Designing an antibody Fv against a HIT family protein from Propionibacteriaceae

Target sequence: MSCVFCSIAEGGIPADVVARDQTGLAFLDLHPKQPGHTLVIPREHVRDLGDGAAAFARIAPLVTSTVARLKAKLGASGIKLVVNSGAEAGQEVFHLHVHLVPFYGQSEKPADREAVVGLLCGDA

Starting binder, with its heavy chain (HC) and light chain (LC) each numbered sequentially: VH: EVQLVESGPALVKPTQTLTLTCSFSGFSLTTREYYLSWIRQPPGKALEWLALITYRRGSDYITYSSSLKTRLTISKDTSKSQVVLTMTNMDPVDTATYYCARLPVKLIPSSFYFDLWGRGTLVTVSS VL: QPVLTQPPSASGTPGQRVTISCSGSSSNIGATGVSWYQQVPGTAPKLLIYGNNKRPSGVPDRFSGSKSATSASLAISGLQSEDEADYYCAAVDITSGITGVFGGGTKLTVL

The predicted pose of the binder on its target:
Amino acid sequence: MSCVFCSIAEGGIPADVVARDQTGLAFLDLHPKQPGHTLVIPREHVRDLGDGAAAFARIAPLVTSTVARLKAKLGASGIKLVVNSGAEAGQEVFHLHVHLVPFYGQSEKPADREAVVGLLCGDA
Amino acid sequence: EVQLVESGPALVKPTQTLTLTCSFSGFSLTTREYYLSWIRQPPGKALEWLALITYRRGSDYITYSSSLKTRLTISKDTSKSQVVLTMTNMDPVDTATYYCARLPVKLIPSSFYFDLWGRGTLVTVSS
Amino acid sequence: QPVLTQPPSASGTPGQRVTISCSGSSSNIGATGVSWYQQVPGTAPKLLIYGNNKRPSGVPDRFSGSKSATSASLAISGLQSEDEADYYCAAVDITSGITGVFGGGTKLTVL
């Protein structure tokens, strides 16, 4: 099966990894809606929420720990979670992914992508 | 003003090493938004992809054409806004126009395309 | 030996509709979609279609693209003499990281 997100999870395509565990991978979106916009994916290839209930449940700890990391490292005050399930809802990659979109309120946002990478991906 | 400009020798003798430089302006590789790629086209023949490079912390991300990878080296000099391709053991069949092109580093299908091309530089391999 | 397969030639008369096919695999067109390039002899290729069916600014709407599984098609309606050119499909193949792949090109003749 050839899938871009499977290739990212296997290390075949580079990504700015924020967090990982045995169930999934969290990495920075390349066209972020806010600084630190992150995608969380299961390592297992499942198409969407309808097909992926078990995989979605298994990555929930990674989702919540990644939320905490974004808040702690970037100073985000809130995180919006979005899952687009199905093409009509805007899904373009058919490998289940959870968007984590940071919001900063009155806090100063990271200046640019390099700053975000430095704060979140410095352990690499 | 976003540009790519290829430079290098117009004539190379068989067995010599070809060195080509792509000078780019109006964008940066350090933002990780783009790859730079080399593509060639022998006279009257099809386009052939050669290599790509982009910036990564630690070491750059680089891929090569599988059929030519033992002959190719791609590198960058971000201080000069340049990418350099070296191709060893040149042969008359390597006579081609060599292009530098840009590819966005987006991970969705709508983003996989070469959005900017240089004019190309003709390299003739002959005694 | 291009990774993507195109017919080597196509032809049509002014005003007609011509299609050019491109056949790939699950690791390229199936994974990353297709883009199309027009090349007038002696010039660099010019982006014509990206993301399977999207036109960049300045490309007439008589050019359209489509994709089905691992294959793609470029359509030119209202054919004009200036459309006489070489046409290439391209994709990114993800088998061994990010690599570019091109079709063999189609020479379009306007009769």
């Amino acid at each position: 099966m050839s899938c871009v997100f499977c290739s990212i999870a296997e290390g075949g395509i580079p990504a700015d990894v924020v967090a990982r565990d045995q169930t999934g991978l969290a990495f920075l979106d390349l066209h972020p809606k806010q600084p630190g916009h992150t995608l969380v994916i299961p390592r297992e290839h499942v198409r969407d929420l309808g097909d992926g209930a078990a995989a979605f449940a298994r990555i929930a700890p990674l989702v919540t720990s990644t939320v905490a990391r974004l808040k702690a490292k970037l100073g985000a005050s809130g995180i919006k979670l979005v899952v687009n399930s199905g093409a009509e809802a805007g899904q373009e990659v058919f490998h289940l992914h959870v968007h984590l979109v940071p919001f900063y309120g009155q806090s100063e946002k990271p200046a640019d992508r390099e700053a975000v990478v430095g704060l979140l991906c410095g352990d690499a | 003003e976003v540009q790519l400009v290829e430079s290098g020798p117009a004539l190379v003798k068989p067995t010599q090493t070809l060195t080509l430089t792509c000078s780019f302006s109006g964008f940066s590789l350090t933002t990780r938004e783009y790859y730079l790629s080399w593509i060639r086209q022998p006279p009257g023949k099809a386009l052939e992809w050669l290599a790509l490079i982009t910036y990564r912390r630690g070491s750059d991300y680089i891929t090569y054409s599988s059929s030519l990878k033992t002959r190719l080296t791609i590198s960058k000099d971000t201080s000069k806004s340049q990418v350099v391709l070296t191709m060893t053991n040149m042969d008359p069949v390597d006579t081609a126009t060599y292009y530098c092109a840009r590819l966005p580093v987006k991970l969705i299908p709508s983003s996989f395309y070469f959005d900017l091309w240089g004019r190309g530089t003709l390299v003739t391999v002959s005694s | 030996q291009p990774v993507l397969t195109q017919p080597p030639s196509a032809s049509g008369t002014p005003g007609q509709r011509v299609t050019i096919s491109c056949s790939g695999s699950s690791s390229n067109i199936g994974a990353t979609g297709v883009s199309w390039y027009q090349q007038v002899p002696g010039t660099a290729p010019k982006l014509l279609i990206y993301g399977n069916n999207k036109r960049p600014s300045g490309v007439p709407d008589r050019f359209s693209g489509s994709k089905s599984a691992t294959s793609a098609s470029l359509a030119i309606s209202g054919l004009q003499s200036e459309d006489e050119a070489d046409y290439y499909c391209a994709a990114v193949d993800i088998t061994s990281g990010i690599t570019g792949v091109f079709g063999g090109g189609t020479k379009l003749t306007v009769l």

All structures here are computed models, and the binding outcomes drawn from them are predictions rather than measurements.

1. Problem: True or false: HC R56K with LC S27I and G97Y strengthens binding. Solution: False; predicted binding is far weaker. Beforehand, HC R56 rests against target P14, while LC S27 and G97 graze target S2 and G12, respectively. The variant cannot be placed reliably on the target, so no contact or single edit can be blamed. The starting design stays.

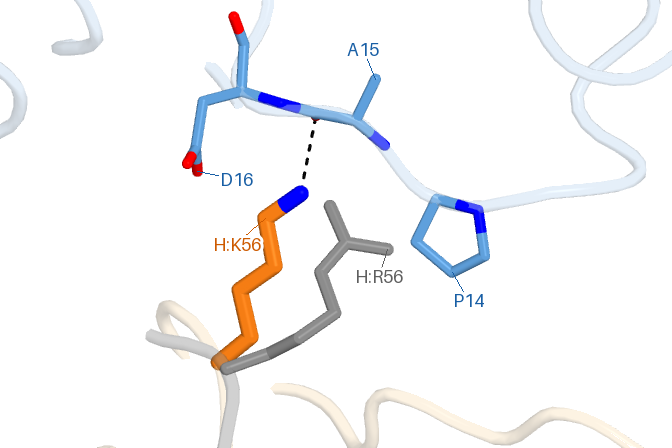
HC R56K near target P14, A15 and D16, with the old side chain gray, the new one orange and target residues blue. The close-ups each come from a single predicted structure, whose polar contacts are dashed; only those that persist from model to model count as bonds in the text.

2. Problem: Weaker or stronger: the binder with HC E33V? Solution: Stronger, by prediction, and the edit is kept. Glutamate has no stable partner, whereas valine meets target L30 and R113. HC T-shaped branching aside, a small nonpolar group plausibly suits the leucine and the arginine's hydrocarbon stem. HC I108 also gains target L39, and HC S110 gains target V4.

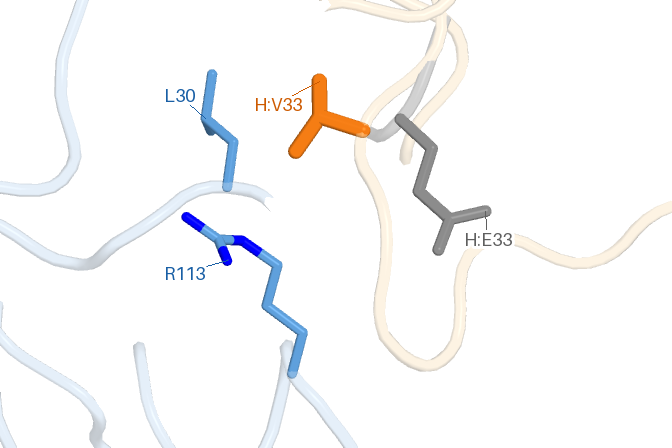
HC E33V beside target L30 and R113.

3. Problem: What verdict would you give HC T30E? Solution: Favourable; predicted binding goes up, and the edit carries forward. This CDR-H1 position gives up a backbone hydrogen bond to target R113 and only brushes target E114. The benefit may lie elsewhere: HC R57 now reaches target V117, and HC Y61 hydrogen-bonds to the backbone of target G12.

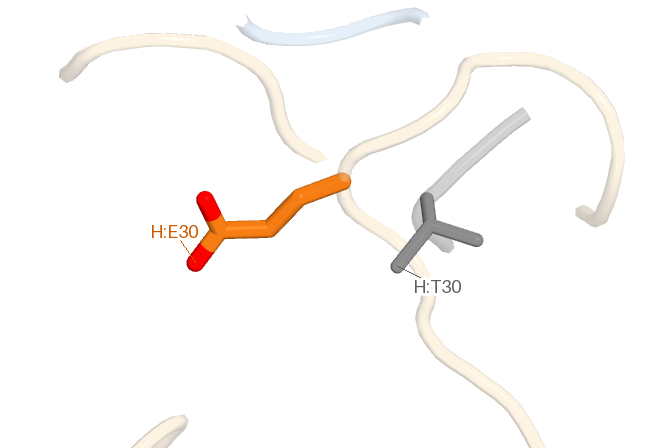
HC T30E, with the old binder overlaid on the new pose and no target residue close enough to draw.

4. Problem: Would HC V33F and Y35M with LC I94W make the binder better? Solution: Probably not; the prediction is far worse, so all three are dropped. Before editing, HC V33 contacts target L30, HC Y35 skims target P14, and LC I94 lies against target S2, C3 and V4. Two bulky rings may crowd these sites, but the variant yields no trustworthy complex to check.

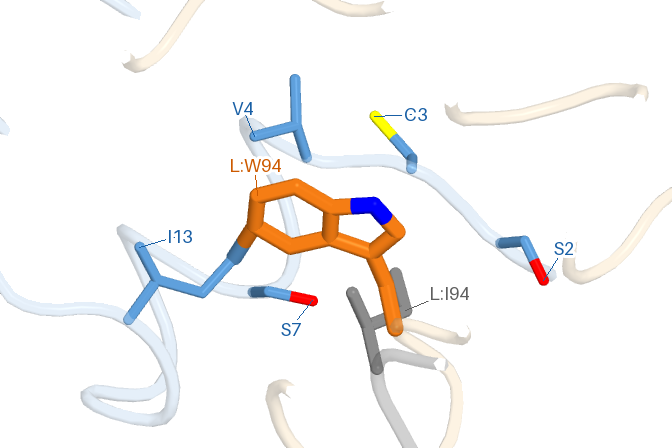
LC I94W near target S2, C3, V4, S7 and I13.

5. Problem: Does the HC L107F variant bind less or more avidly than the best design so far? Solution: Less avidly, the model predicts, so leucine stays. In CDR-H3, the ring keeps target I8, F27 and L30 and adds F5. Yet the salt bridge from HC R32 to target D16 disappears, along with the HC R57 and Y61 contacts gained in variant 3. These losses may outweigh both the ring's reach and new CDR-H1 contacts with target H31 and R113.

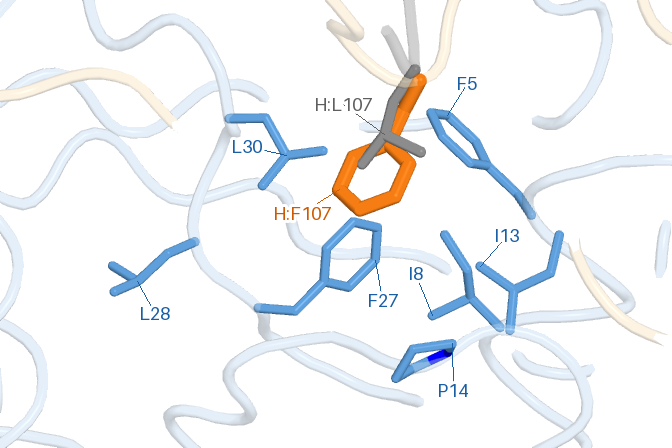
HC L107F among target F5, I8, F27 and L30.

6. Problem: Do HC E30S, P104Y and I108T improve binding? Solution: Yes, predicted binding improves, and all three are kept. HC Y104 hydrogen-bonds to and leans on target H31, where proline had no lasting contact. HC T108 retains target F5 and V93 but loses L39, and HC position 30 remains peripheral. HC V33 also gains target H31, making that histidine a plausible source of the benefit, though no edit is isolated.

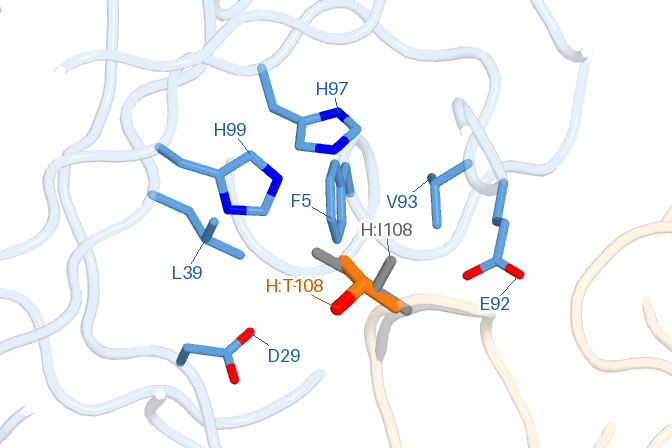
HC I108T near target F5, D29, L39, V93 and H99.

7. Problem: True or false: HC T31F and R56N with LC I98A strengthen binding. Solution: False; predicted binding is essentially unchanged, and none is kept. HC F31 covers target R113, E114 and V117, far more than threonine did, but LC A98 loosens the contact with target I13. HC N56 merely grazes target P14. Gains and losses may cancel.

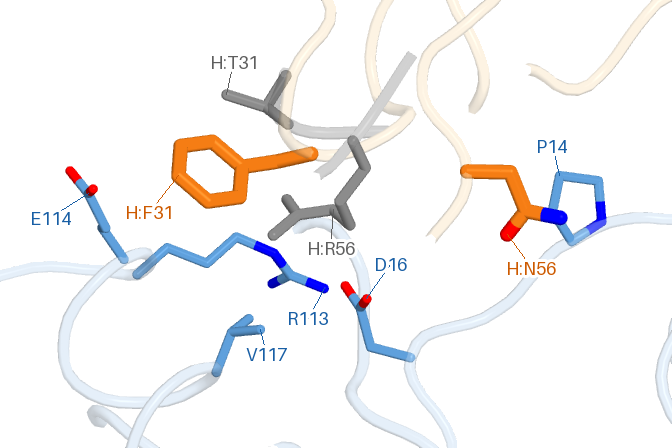
HC T31F and R56N with target P14, D16, R113, E114 and V117.

8. Problem: Weaker or stronger: the binder with HC S30G? Solution: Neither, by prediction, so serine stays. Its glancing contact with target E114 vanishes, suggesting that this side chain contributes little.

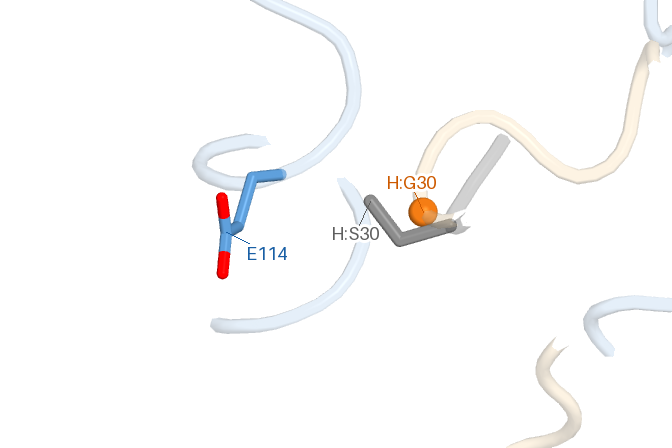
HC S30G near target E114.

9. Problem: What verdict would you give HC R32T with Y61R? Solution: Unfavourable; modelled binding goes down, and the pair is discarded. HC T32 touches target P14 but cannot replace arginine's salt bridge to target D16. HC R61 keeps target P14 while shifting its hydrogen bond from the backbone of target G12 to G11. The lost charge pair is a likely cost, though contacts with target V4 and I13 are also lost elsewhere.

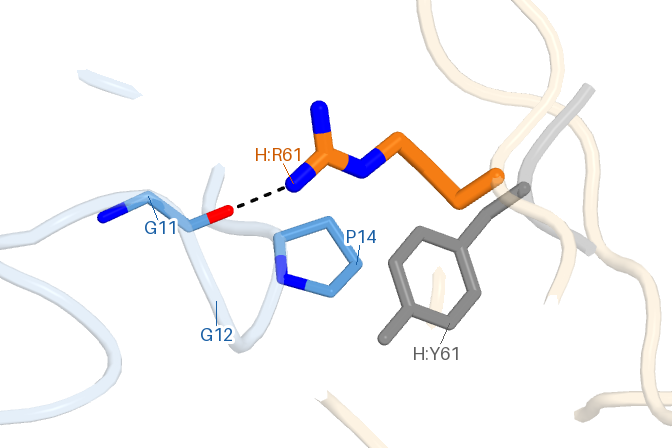
HC Y61R beside target G11, G12 and P14.

10. Problem: Would HC Y104S with LC I94V make the binder better? Solution: Probably not; predicted binding looks unchanged, and neither is adopted. Serine abandons target H31, and the shorter valine only skims the target's N-terminal stretch. New contacts from HC T108 to target L39 and H99 may compensate. This cautions against crediting tyrosine alone for variant 6.

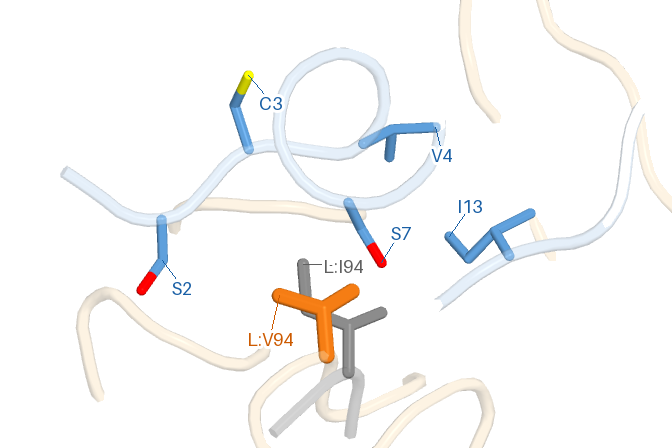
LC I94V near target S2, C3, V4, S7 and I13.

11. Problem: With HC V105F and LC S27V, does the variant bind less or more avidly than the best design so far? Solution: About equally avidly in the model, so both are set aside. HC F105 adds target V4 and I13 to L30, but HC V33, Y104 and K106 stop packing against target H31, perhaps an even trade. LC position 27 stays at the fringe.

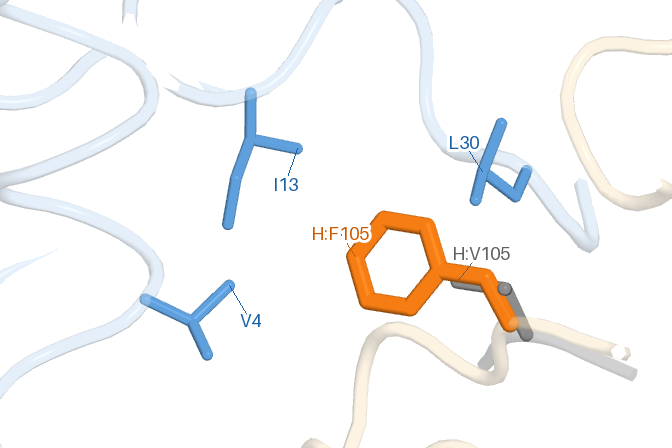
HC V105F with target V4, I13 and L30.

12. Problem: Does HC S110D improve binding? Solution: No, it makes predicted binding worse and is rejected. Both side chains sit against target V4, so the contacts alone do not explain the drop. Placing a charge against nonpolar valine probably costs hydration without providing a partner.

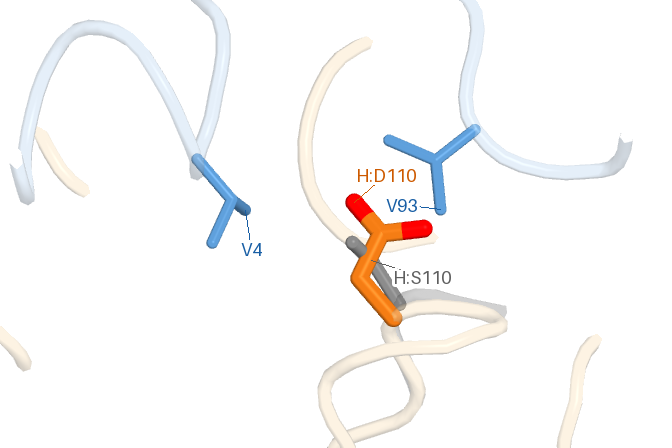
HC S110D near target V4 and V93.

13. Problem: True or false: HC R56Y strengthens binding. Solution: False; computed binding is essentially unchanged, so arginine remains. By now this CDR-H2 arginine has no consistent partner. Tyrosine reaches target D16, but LC I94 loses target I13, possibly offsetting the gain.

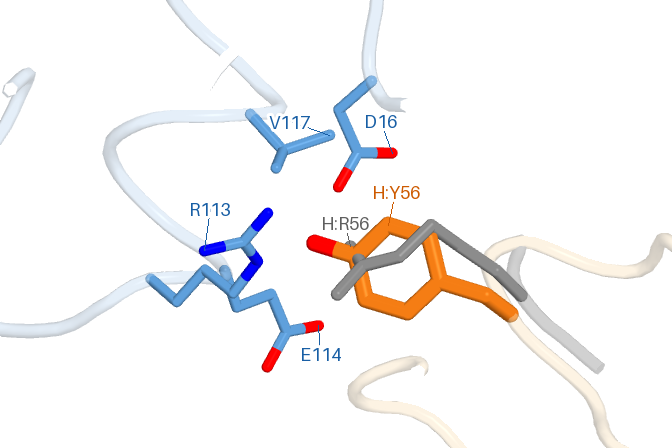
HC R56Y with target D16, R113, E114 and V117.

14. Problem: Weaker or stronger: the binder with HC T31M, P109M and S110Q? Solution: Weaker, by prediction, and none carries forward. HC M31 stays marginal and HC M109 preserves proline's contact with target E92, but HC Q110 leaves target V4. HC R32 gains a salt bridge to target E114 while nearing the like charge of target R113. That repulsion or the lost valine contact could contribute.

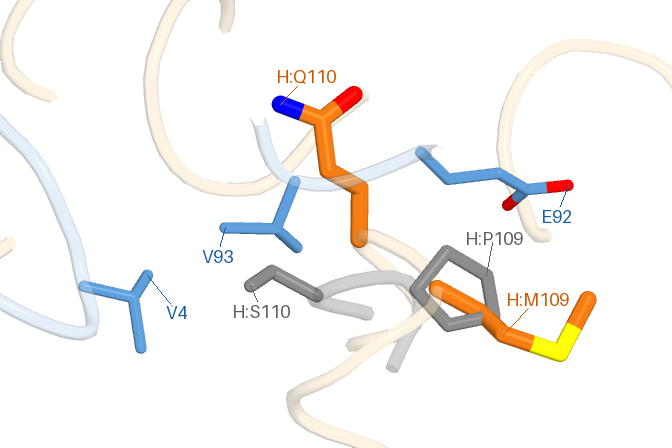
HC P109M and S110Q near target V4, E92 and V93.

15. Problem: What verdict would you give HC R32K with V33L? Solution: Neutral; predicted binding is flat, and the best design so far stands. Lysine keeps the salt bridge to target D16 and adds P14 and A15, while leucine holds target H31 and adds L30. LC I94 loses target I13. Conserving charge and nonpolar character seems to matter more than the extra reach.

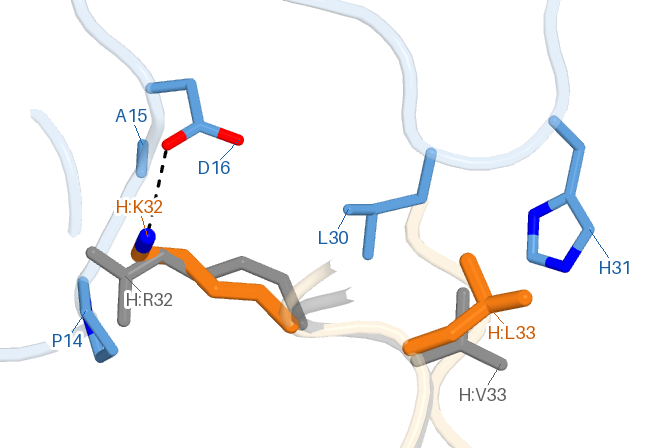
HC R32K and V33L with target P14, A15, D16, L30 and H31.

16. Problem: Would HC L107F with S110A make the binder better? Solution: Probably, yes; predicted binding rises, and both are kept. Phenylalanine extends leucine's contacts with target I8 and L30 to I13, A15 and F27, and alanine offers target V4 a nonpolar methyl group. Unlike in variant 5, the salt bridge to target D16 survives. The difference could reflect alanine, the edits retained since then, or both.

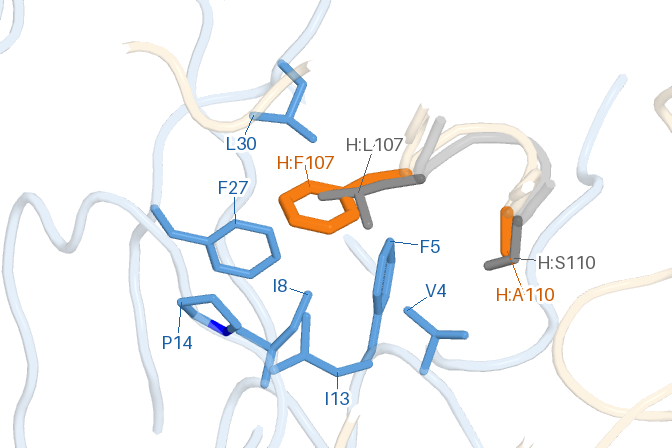
HC L107F and S110A among target V4, I8, I13, F27 and L30.

17. Problem: With HC Y55D and S111L, does the variant bind less or more avidly than the best design so far? Solution: More avidly, the model predicts, and both are retained. Neither position steadily touches the target, before or after. HC Y35 gains target P14 while LC I94 loses target V4. These contacts do not explain the gain, which might arise indirectly through loop shape.

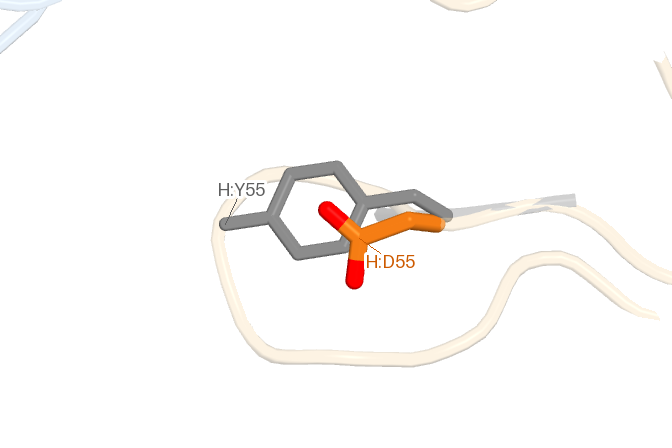
HC Y55D, with no target residue close enough to draw.

Variant 17 is the best overall and is predicted to bind far better than the start. It carries HC T30S, E33V, Y55D, P104Y, L107F, I108T, S110A and S111L, with LC unchanged.

Final sequence: VH: EVQLVESGPALVKPTQTLTLTCSFSGFSLSTRVYYLSWIRQPPGKALEWLALITDRRGSDYITYSSSLKTRLTISKDTSKSQVVLTMTNMDPVDTATYYCARLYVKFTPALFYFDLWGRGTLVTVSS VL: QPVLTQPPSASGTPGQRVTISCSGSSSNIGATGVSWYQQVPGTAPKLLIYGNNKRPSGVPDRFSGSKSATSASLAISGLQSEDEADYYCAAVDITSGITGVFGGGTKLTVL

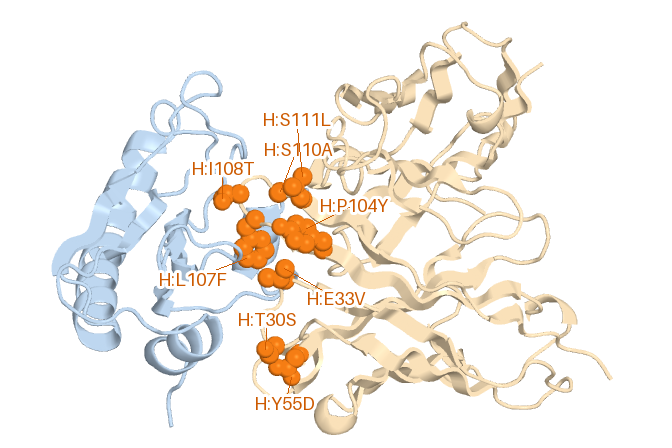
The whole final complex, with the target pale blue, the binder pale orange and side chains that differ from the start as orange spheres.

The predictions favour a largely nonpolar CDR-H3 at the centre of the interface. In the confidently modelled final complex, HC F107 lies against target I8, I13, A15, F27 and L30, although this ring is favoured only in combination with other edits. HC V105 meets target L30, and HC A110 and F112 cover target V4. HC T108 adds a hydrogen bond to target D29 while touching L39 and H99.

Around this centre, they favour a positive side chain at HC 32 for target D16, a modest aliphatic one at HC 33 near target L30 and H31, and tyrosine at HC 61 for target G12 and P14. HC Y104 engages target H31 but appears replaceable. HC R57 reaches target V117 and C121, while aliphatic LC I94 and I98 cover target S2, C3 and I13.

The predictions argue against acidic residues at HC 33 or 110 and against losing the salt bridge to target D16. Less certainly, because the edits come in groups, they disfavour a long polar residue at HC 110, bulky rings at both HC 33 and LC 94, and the combination of HC R56K with LC S27I and G97Y.